# Editing a minibinder against a bacterial dehydrogenase

Target, a bacterial dehydrogenase: MNSMYFEDFKIGQKFTTLTRTITDTDITDFVELTGISSPLFMDEEFAKKSIHKGRIAPGPLTFSLAMGLFTRLGIFEETVMAFLGMDGMRLSVPIKPGDTIRVEIEITEKKETKKQDRGVIKEKYRVINQRDETVMMYEMSHLTKRRQ

Starting minibinder, 68 residues: GEFDYSDEKGEIWFRYYIIVRLILYKRNKNKTKEELRSVLSFQAKQFENPKVKERILEFIERRLKKIS

In silico complex, binder last:
């Protein structure tokens, strides 16, 4: 685990997570717990007739698993002071049961703050399947410690 | 402050993240309920907006009480 201080990040720096397969059980458990249901998620015969030609995972499930992968990198674990927000969520390629994802992260901005013990890091996230297709994108910002 | 970010969009997606963490906890109980609370609460406290932070912490507690 390598937590990074504000000074350690470089604009254009990239990180890649480990992979995670999204399973049918992940979908059914998520739907049962959240109530976010659709025949596209739950009804095989209905989903086969759709433009997706099979059942798909809910976007919020894919995001949540991607965040777990990102957290395991540990780059902010001991240096994050605050999560400042998320924006730019876009879904493009659907995830199906059995698909495997990874997350590629790029540092896009570094901003000095008024207080000199911290700074803001902005990151772009690309969730990518086993066919190298971008399935989801979003941006996050973290208030991050500076070295003393 | 220095950035115009919306915590509301982040809050909604983070609630889904909490839900998925709870699902995975129920499948694999290699952590205690209290250990899970500590991890989720630490992550929730990272939100800068105090109203968002409070709502997420309350959400975590409500969900943990429902786990048997």
């Amino acid at each position: 685990m390598n937590s990074m201080y504000f000074e350690d990040f470089k604009i254009g720096q990239k990180f890649t997570t480990l992979t995670r397969t999204i399973t049918d059980t992940d979908i059914t458990d998520f739907v049962e717990l959240t109530g976010i249901s659709s025949p596209l998620f739950m009804d095989e015969e209905f989903a086969k007739k759709s433009i997706h030609k099979g059942r798909i995972a809910p976007g919020p499930l894919t995001f949540s698993l991607a965040m777990g992968l990102f957290t395991r990198l540990g780059i902010f674990e001991e240096t994050v002071m605050a999560f400042l927000g998320m924006d730019g969520m876009r879904l493009s390629v659907p995830i199906k049961p059995g698909d495997t994802i990874r997350v590629e992260i790029e540092i896009t901005e570094k901003k000095e703050t008024k207080k000199q013990d911290r700074g803001v890091i902005k990151e772009k996230y690309r969730v990518i399947n086993q066919r190298d297709e971008t399935v989801m994108m979003y941006e996050m910002s973290h208030l991050t410690k500076r070295r003393q | 402050g220095e950035f115009d970010y919306s915590d509301e969009k982040g809050e909604i997606w983070f609630r889904y993240y909490i839900i998925v963490r709870l699902i995975l906890y129920k499948r694999n109980k290699n952590k205690t309920k209290e250990e899970l609370r500590s991890v989720l609460s630490f992550q929730a406290k990272q939100f800068e907006n105090p109203k968002v932070k409070e709502r997420i912490l309350e959400f975590i507690e409500r969900r943990l009480k429902k786990i048997s």

The site combined a helical surface of the target with a neighbouring strand. On binder helix 1, W13, Y16, Y17, I19, V20 and I23 covered a largely hydrophobic patch that included target F30, L33, P60, F63 and M67, while binder R27 paired with target D26 and D29. The end of binder helix 2 and the following loop lay along target A82 to L84.

All structures and binding effects described here came from computation rather than measurement. Each design was made from the best one so far, called the parent, and compared with it.

## Design 1: Q46->L

Next to the parent, the Q46->L variant was predicted to bind the target worse. Binder Q46, at the end of helix 2, had rested against target V80 and A82 and shared a backbone hydrogen bond with target F83. Leucine can make the same backbone bond, and the variant could not be placed reliably, so the contacts did not explain the loss. The edit was dropped.

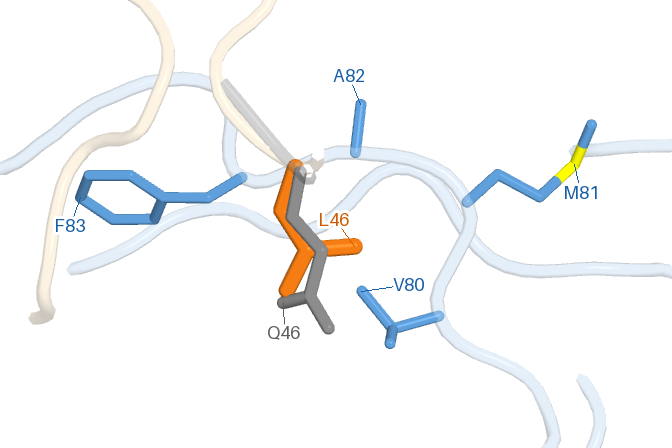
Q46->L overlaid on the parent's pose, with the old side chain in gray, the new one in orange and target V80, M81, A82 and F83 in blue. The close-ups each come from a single predicted structure, whose polar contacts are dashed; some don't hold up in repeat predictions, and the text doesn't count them.

## Design 2: W13->F and E48->M

For the variant with W13->F and E48->M, the predicted strength of binding persisted. In helix 1, phenylalanine kept the tryptophan's contacts with target F63, M86 and M89 but lost target P60, suggesting that a smaller aromatic ring could do much of the same work. At binder loop position 48, methionine lay against target A82, whereas glutamate had touched target L84. Neither edit was kept.

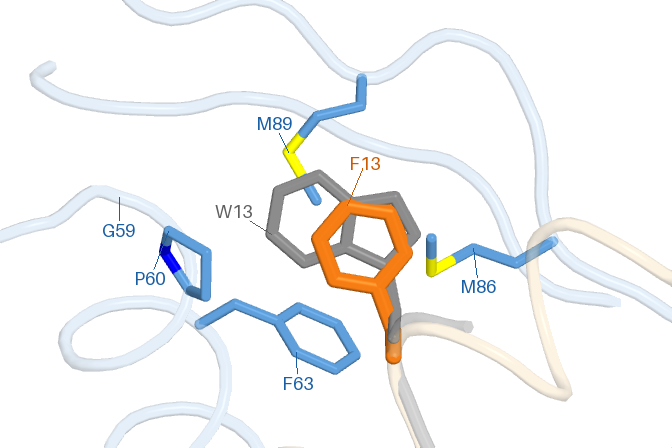
W13->F among target G59, P60, F63, M86 and M89.

## Design 3: R63->L

Grafting R63->L onto the parent left its modelled grip on the target about the same. Binder R63, in helix 3, had only grazed target L33, and leucine made no lasting contact, as might be expected at a peripheral position. Binder Q46 also lost its contact with target A82, at no evident cost. The parent was retained.

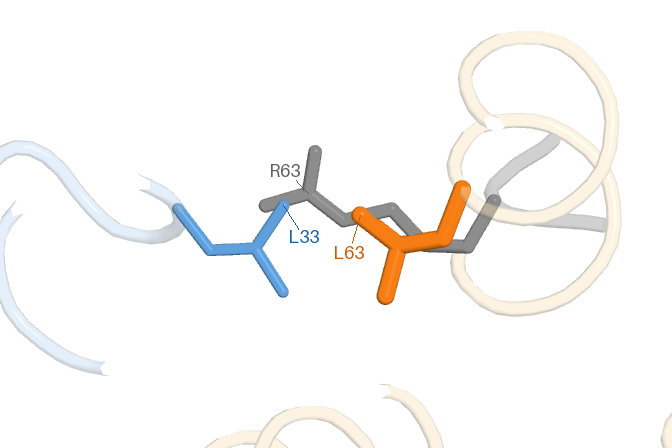
R63->L near target L33.

## Design 4: V20->Y and F47->V

The pair V20->Y and F47->V was computed to be unfavorable for binding. Binder V20 had sat among target F30, S64 and L65, and binder loop residue F47 had leaned on target F83. The variant had no dependable placement. Tyrosine may have crowded the space beneath helix 1, or valine may have covered the target's aromatic ring poorly, but the two effects were not separated. Both edits were discarded.

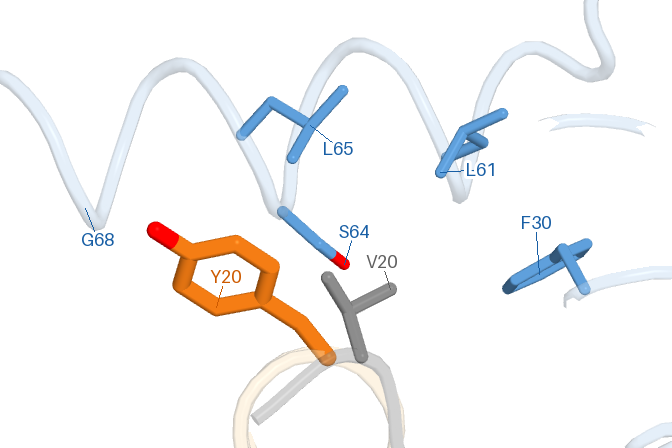
V20->Y overlaid on the parent's pose, with target F30, L61, S64, L65 and G68.

## Design 5: K9->Q and N30->D

Compared with the parent, the variant with K9->Q and N30->D was predicted to bind better. In helix 1, binder K9 had brushed target M86, and glutamine extended this light contact along target M86 to M89. Binder loop position 30 had no persistent contact before or after, and binder V20 lost its contact with target L65. Both edits made the binder's charge more negative, but the contacts offered no clear reason for the gain. The pair was carried forward.

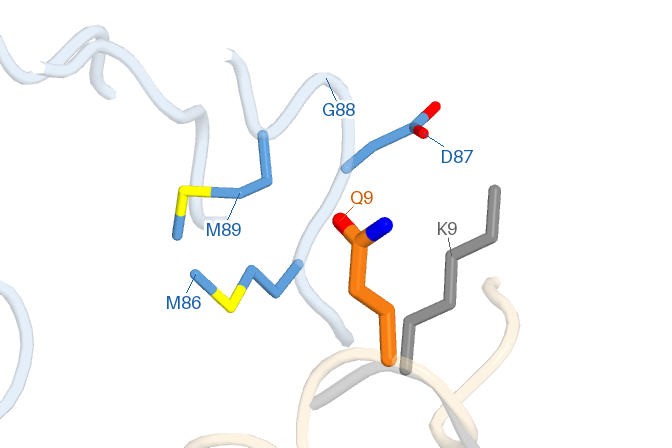
K9->Q beside target M86, D87, G88 and M89.

## Design 6: F47->Y

With F47->Y, the computed strength of binding shrank. Binder F47 had lain against target F83, and the variant gave no trustworthy bound structure. Since tyrosine adds only a hydroxyl, the position may have lacked either room or a hydrogen-bonding partner for that group. Phenylalanine was retained.

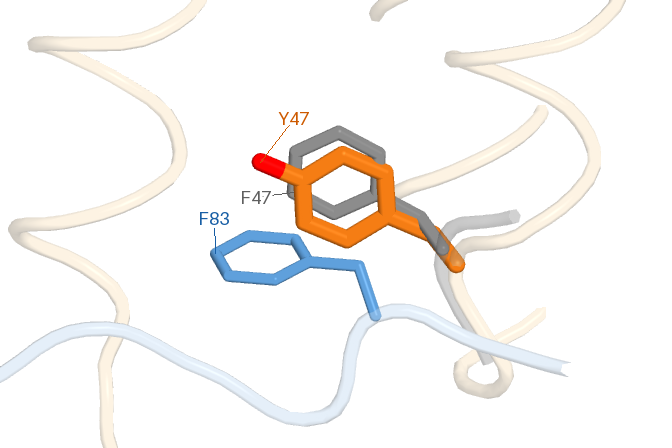
F47->Y next to target F83.

## Design 7: Y16->R and F47->Y

Adding Y16->R and F47->Y to the parent greatly loosened its predicted grip. Binder Y16 had nestled against target F30, I36 and P60, with a backbone hydrogen bond to target S64. New contacts could not be assigned with confidence. The loss exceeded that from F47->Y alone, suggesting an added cost for putting a charge in this hydrophobic patch. Neither edit was kept.

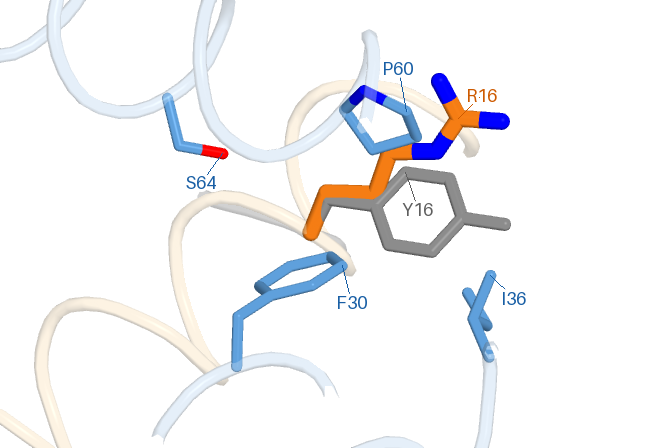
Y16->R overlaid on the parent's pose, with target F30, I36, P60 and S64.

## Design 8: F3->Q and L24->F

Together, F3->Q and L24->F were predicted to be strongly unfavorable. Binder F3, in the N-terminal loop, had covered target L84 and V120, while binder L24 in helix 1 had only skimmed target R20. The variant's placement was uncertain. Polar glutamine may have given up useful hydrophobic contact, although the extra bulk at binder position 24 could also have interfered. The parent stood.

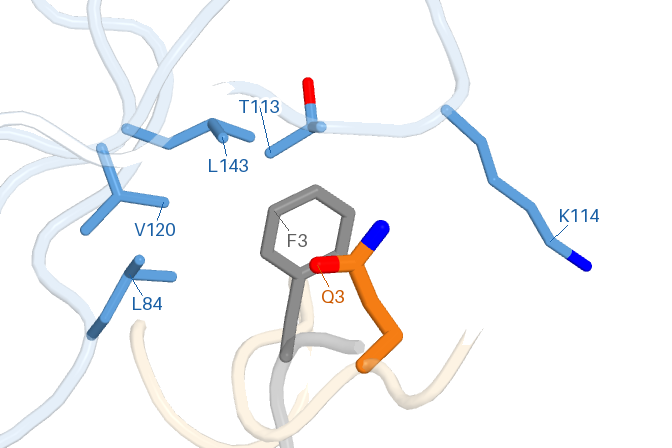
F3->Q with target L84, T113, K114, V120 and L143.

## Design 9: W13->I and Y17->N

Next to the parent, the variant with W13->I and Y17->N bound far worse in the prediction. Binder W13 had spanned target G59, P60, F63, M86 and M89. Binder Y17, a helical turn away, had touched target S64 and M67 and made a backbone hydrogen bond to that serine. No reliable complex emerged. Removing both rings probably left the hydrophobic patch underfilled, though the share of each edit was unknown. Both were dropped.

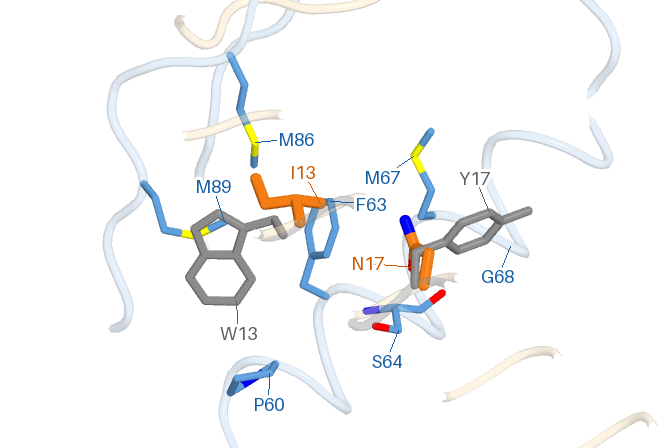
W13->I and Y17->N overlaid on the parent's pose, with target P60, F63, S64, M67, M86 and M89.

## Design 10: Y16->L and F47->W

For the variant with Y16->L and F47->W, the expected strength of binding fell sharply. Its position on the target was unresolved. Leucine, although hydrophobic, may not have matched the tyrosine ring's reach across target F30, I36 and P60, and tryptophan may have been too large beside target F83. Either could have caused the loss, and neither was kept.

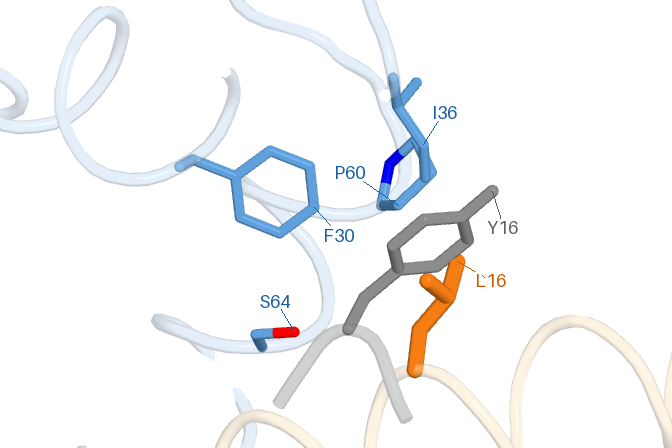
Y16->L with target F30, I36, P60 and S64.

## Design 11: V39->S

Introducing V39->S into the parent improved its modelled grip on the target. Neither valine nor serine at this helix 2 position made steady contact with the target, so the contacts did not account for the gain. A smaller, polar side chain may have acted indirectly, through the way the helix sat. The edit was carried forward.

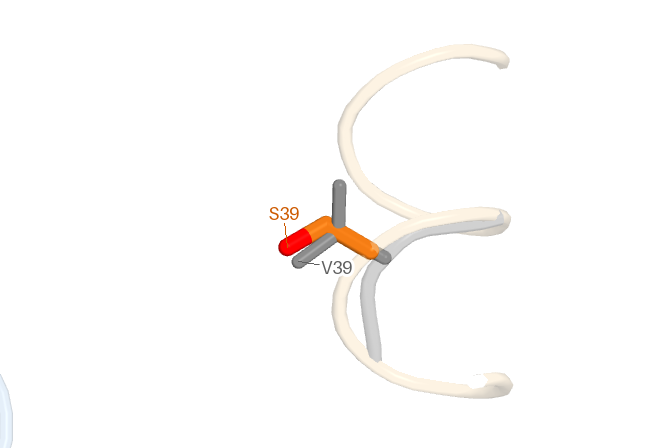
V39->S, with no target residue close enough to be drawn.

## Design 12: R27->L and F42->M

The combination of R27->L and F42->M was computed to be highly unfavorable. Binder R27 had formed salt bridges with target D26 and D29, despite the nearby positive charge of target R20. Binder F42, in helix 2, had made only glancing contact with target E77. The variant could not be positioned reliably. Leucine cannot form salt bridges, which offered a likely explanation, but methionine could also have contributed. Both edits were discarded.

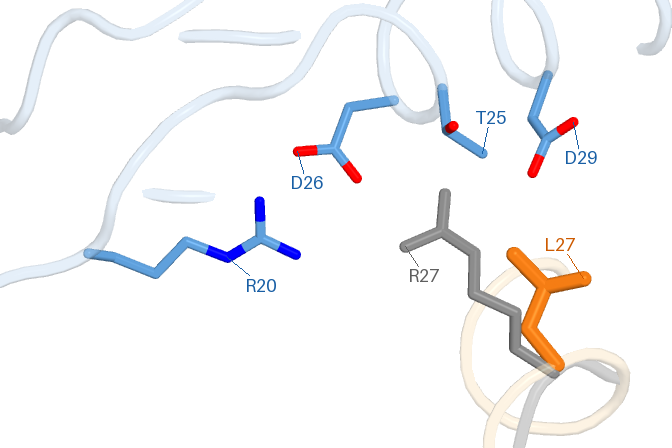
R27->L overlaid on the parent's pose, with target R20, T25, D26 and D29.

## Design 13: Q46->V

Relative to the parent, the Q46->V variant was predicted to bind far worse. Binder Q46 had contacted target V80 and A82 and bonded to the backbone of target F83, whereas the variant had no well-defined pose. Valine branches close to the backbone and tends to suit helices poorly, so it may have disturbed the geometry of that bond. Glutamine was retained.

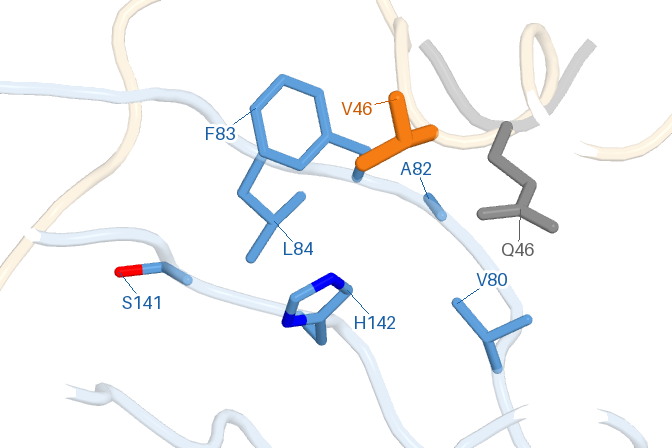
Q46->V overlaid on the parent's pose, with target V80, A82, F83, L84, S141 and H142.

## Design 14: R27->Q

With R27->Q alone, the modelled strength of binding dropped steeply, and no dependable pose was found. Glutamine is polar but shorter than arginine and uncharged, so it could not replace the salt bridges to target D26 and D29. Together with design 12, this suggested that pairing with these acids outweighed any repulsion from target R20. The edit was dropped.

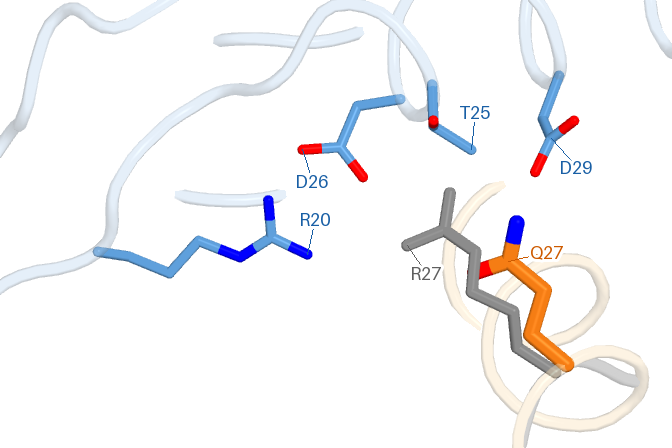
R27->Q overlaid on the parent's pose, with target R20, T25, D26 and D29.

## Design 15: E48->A

Grafting E48->A onto the parent greatly improved its predicted grip. Alanine gave up the glutamate's contact with target L84 but kept the backbone hydrogen bond with target F83, and binder Q43 gained a hydrogen bond to target T71. A small side chain may have let the loop settle better against the strand. Methionine, also uncharged, had brought no gain in design 2, although it came with a second edit and an earlier parent. E48->A was carried forward.

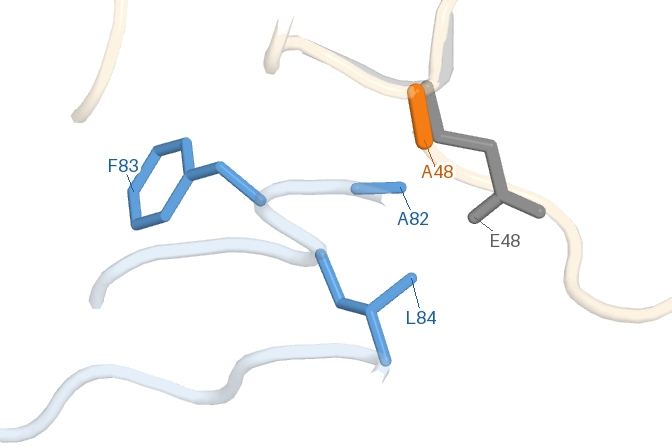
E48->A along target A82, F83 and L84.

## Design 16: D7->Q and F42->K

Jointly, D7->Q and F42->K were predicted to be strongly favorable. Binder D7, early in helix 1, had scarcely reached target G85, whereas the longer glutamine hydrogen-bonded to the backbone of target F83. At binder position 42, lysine turned a marginal contact with target E77 into a salt bridge.

Elsewhere, binder D4 gained packing and a salt bridge with target K122, binder Y5 gained contact with target M86, and binder W13 lost target G59. Each edit supplied a plausible polar partner for the target, so neither could be credited alone. Both were carried forward.

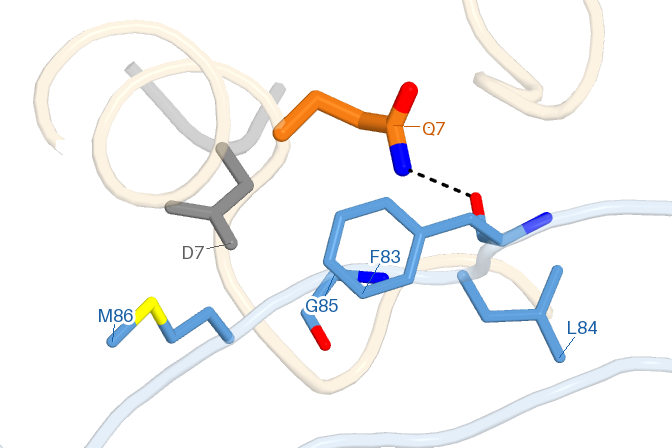
D7->Q beside target F83, L84, G85 and M86.

## Design 17: Q46->L

Next to this parent, the Q46->L variant was predicted to bind about equally well. Leucine preserved both the contact with target V80 and the backbone bond with target F83. Binder D4 and F14 lost their packing against target K122 and M67, respectively, and binder Q43 lost its bond to target T71. The same edit had done worse in design 1, so the intervening edits may have made the interface more tolerant. The parent was retained.

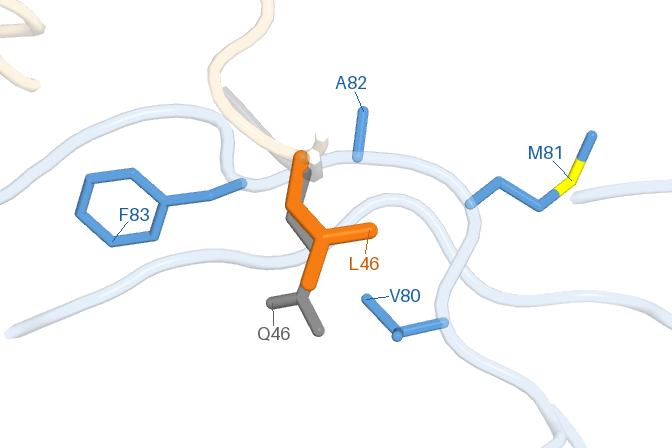
Q46->L with target V80, M81, A82 and F83.

## Design 18: S6->Y and K42->N

For the variant with S6->Y and K42->N, the computed strength of binding shrank greatly. Binder loop residue S6 had shared a backbone hydrogen bond with target M86, but tyrosine lay against target L91 instead, and the binder shifted. Neutral asparagine lost the salt bridge to target E77 and found no steady partner. Binder D4 also lost target K122, and binder Y5 lost target G85. The displaced loop, the missing charge pair or both may have been responsible. Neither edit was kept.

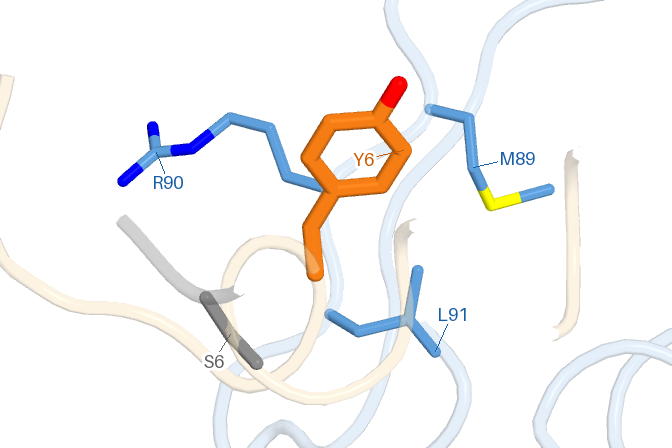
S6->Y with the parent overlaid on the new pose, near target M89, R90 and L91.

## The final design

Design 16 was the best overall and was predicted to bind far better than the start, with a confidently modelled interface. It carried D7->Q, K9->Q, N30->D, V39->S, F42->K and E48->A.

Final sequence: GEFDYSQEQGEIWFRYYIIVRLILYKRNKDKTKEELRSSLSKQAKQFANPKVKERILEFIERRLKKIS

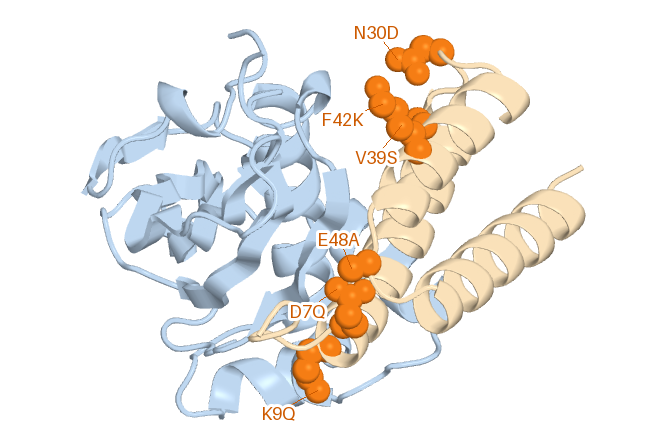
The final complex, with the target in pale blue, the binder in pale orange and side chains that differ from the start as orange spheres.

## What the predictions favored

On binder helix 1, the predictions favored aromatic residues at 13, 16 and 17 and a compact one at 20, facing the patch around target F30, P60, F63 and M67. They also favored positive side chains opposite the target's acids: binder R27 against target D26 and D29, and binder K42 against target E77. Apart from position 27, this evidence came from paired edits.

Along the target strand, the favored design made backbone hydrogen bonds through binder S6, Q46 and A48, with another bond from the side chain of binder Q7. Binder D4 paired with target K122, and binder Y5 packed broadly and bonded to target E139. Phenylalanine did best at binder position 47 and alanine at 48. Binder S39 and the Q9 and D30 pair helped without a clear explanation in the contacts.

The clearest edits to avoid were glutamine at binder position 27, valine at 46 and tyrosine at 47, while leucine at 46 was tolerated only in the later parent. Paired edits also argued, less directly, against removing the rings at binder positions 3, 13, 16 and 17, adding bulk at 6, 20 or 24, and neutralizing the charge at 42.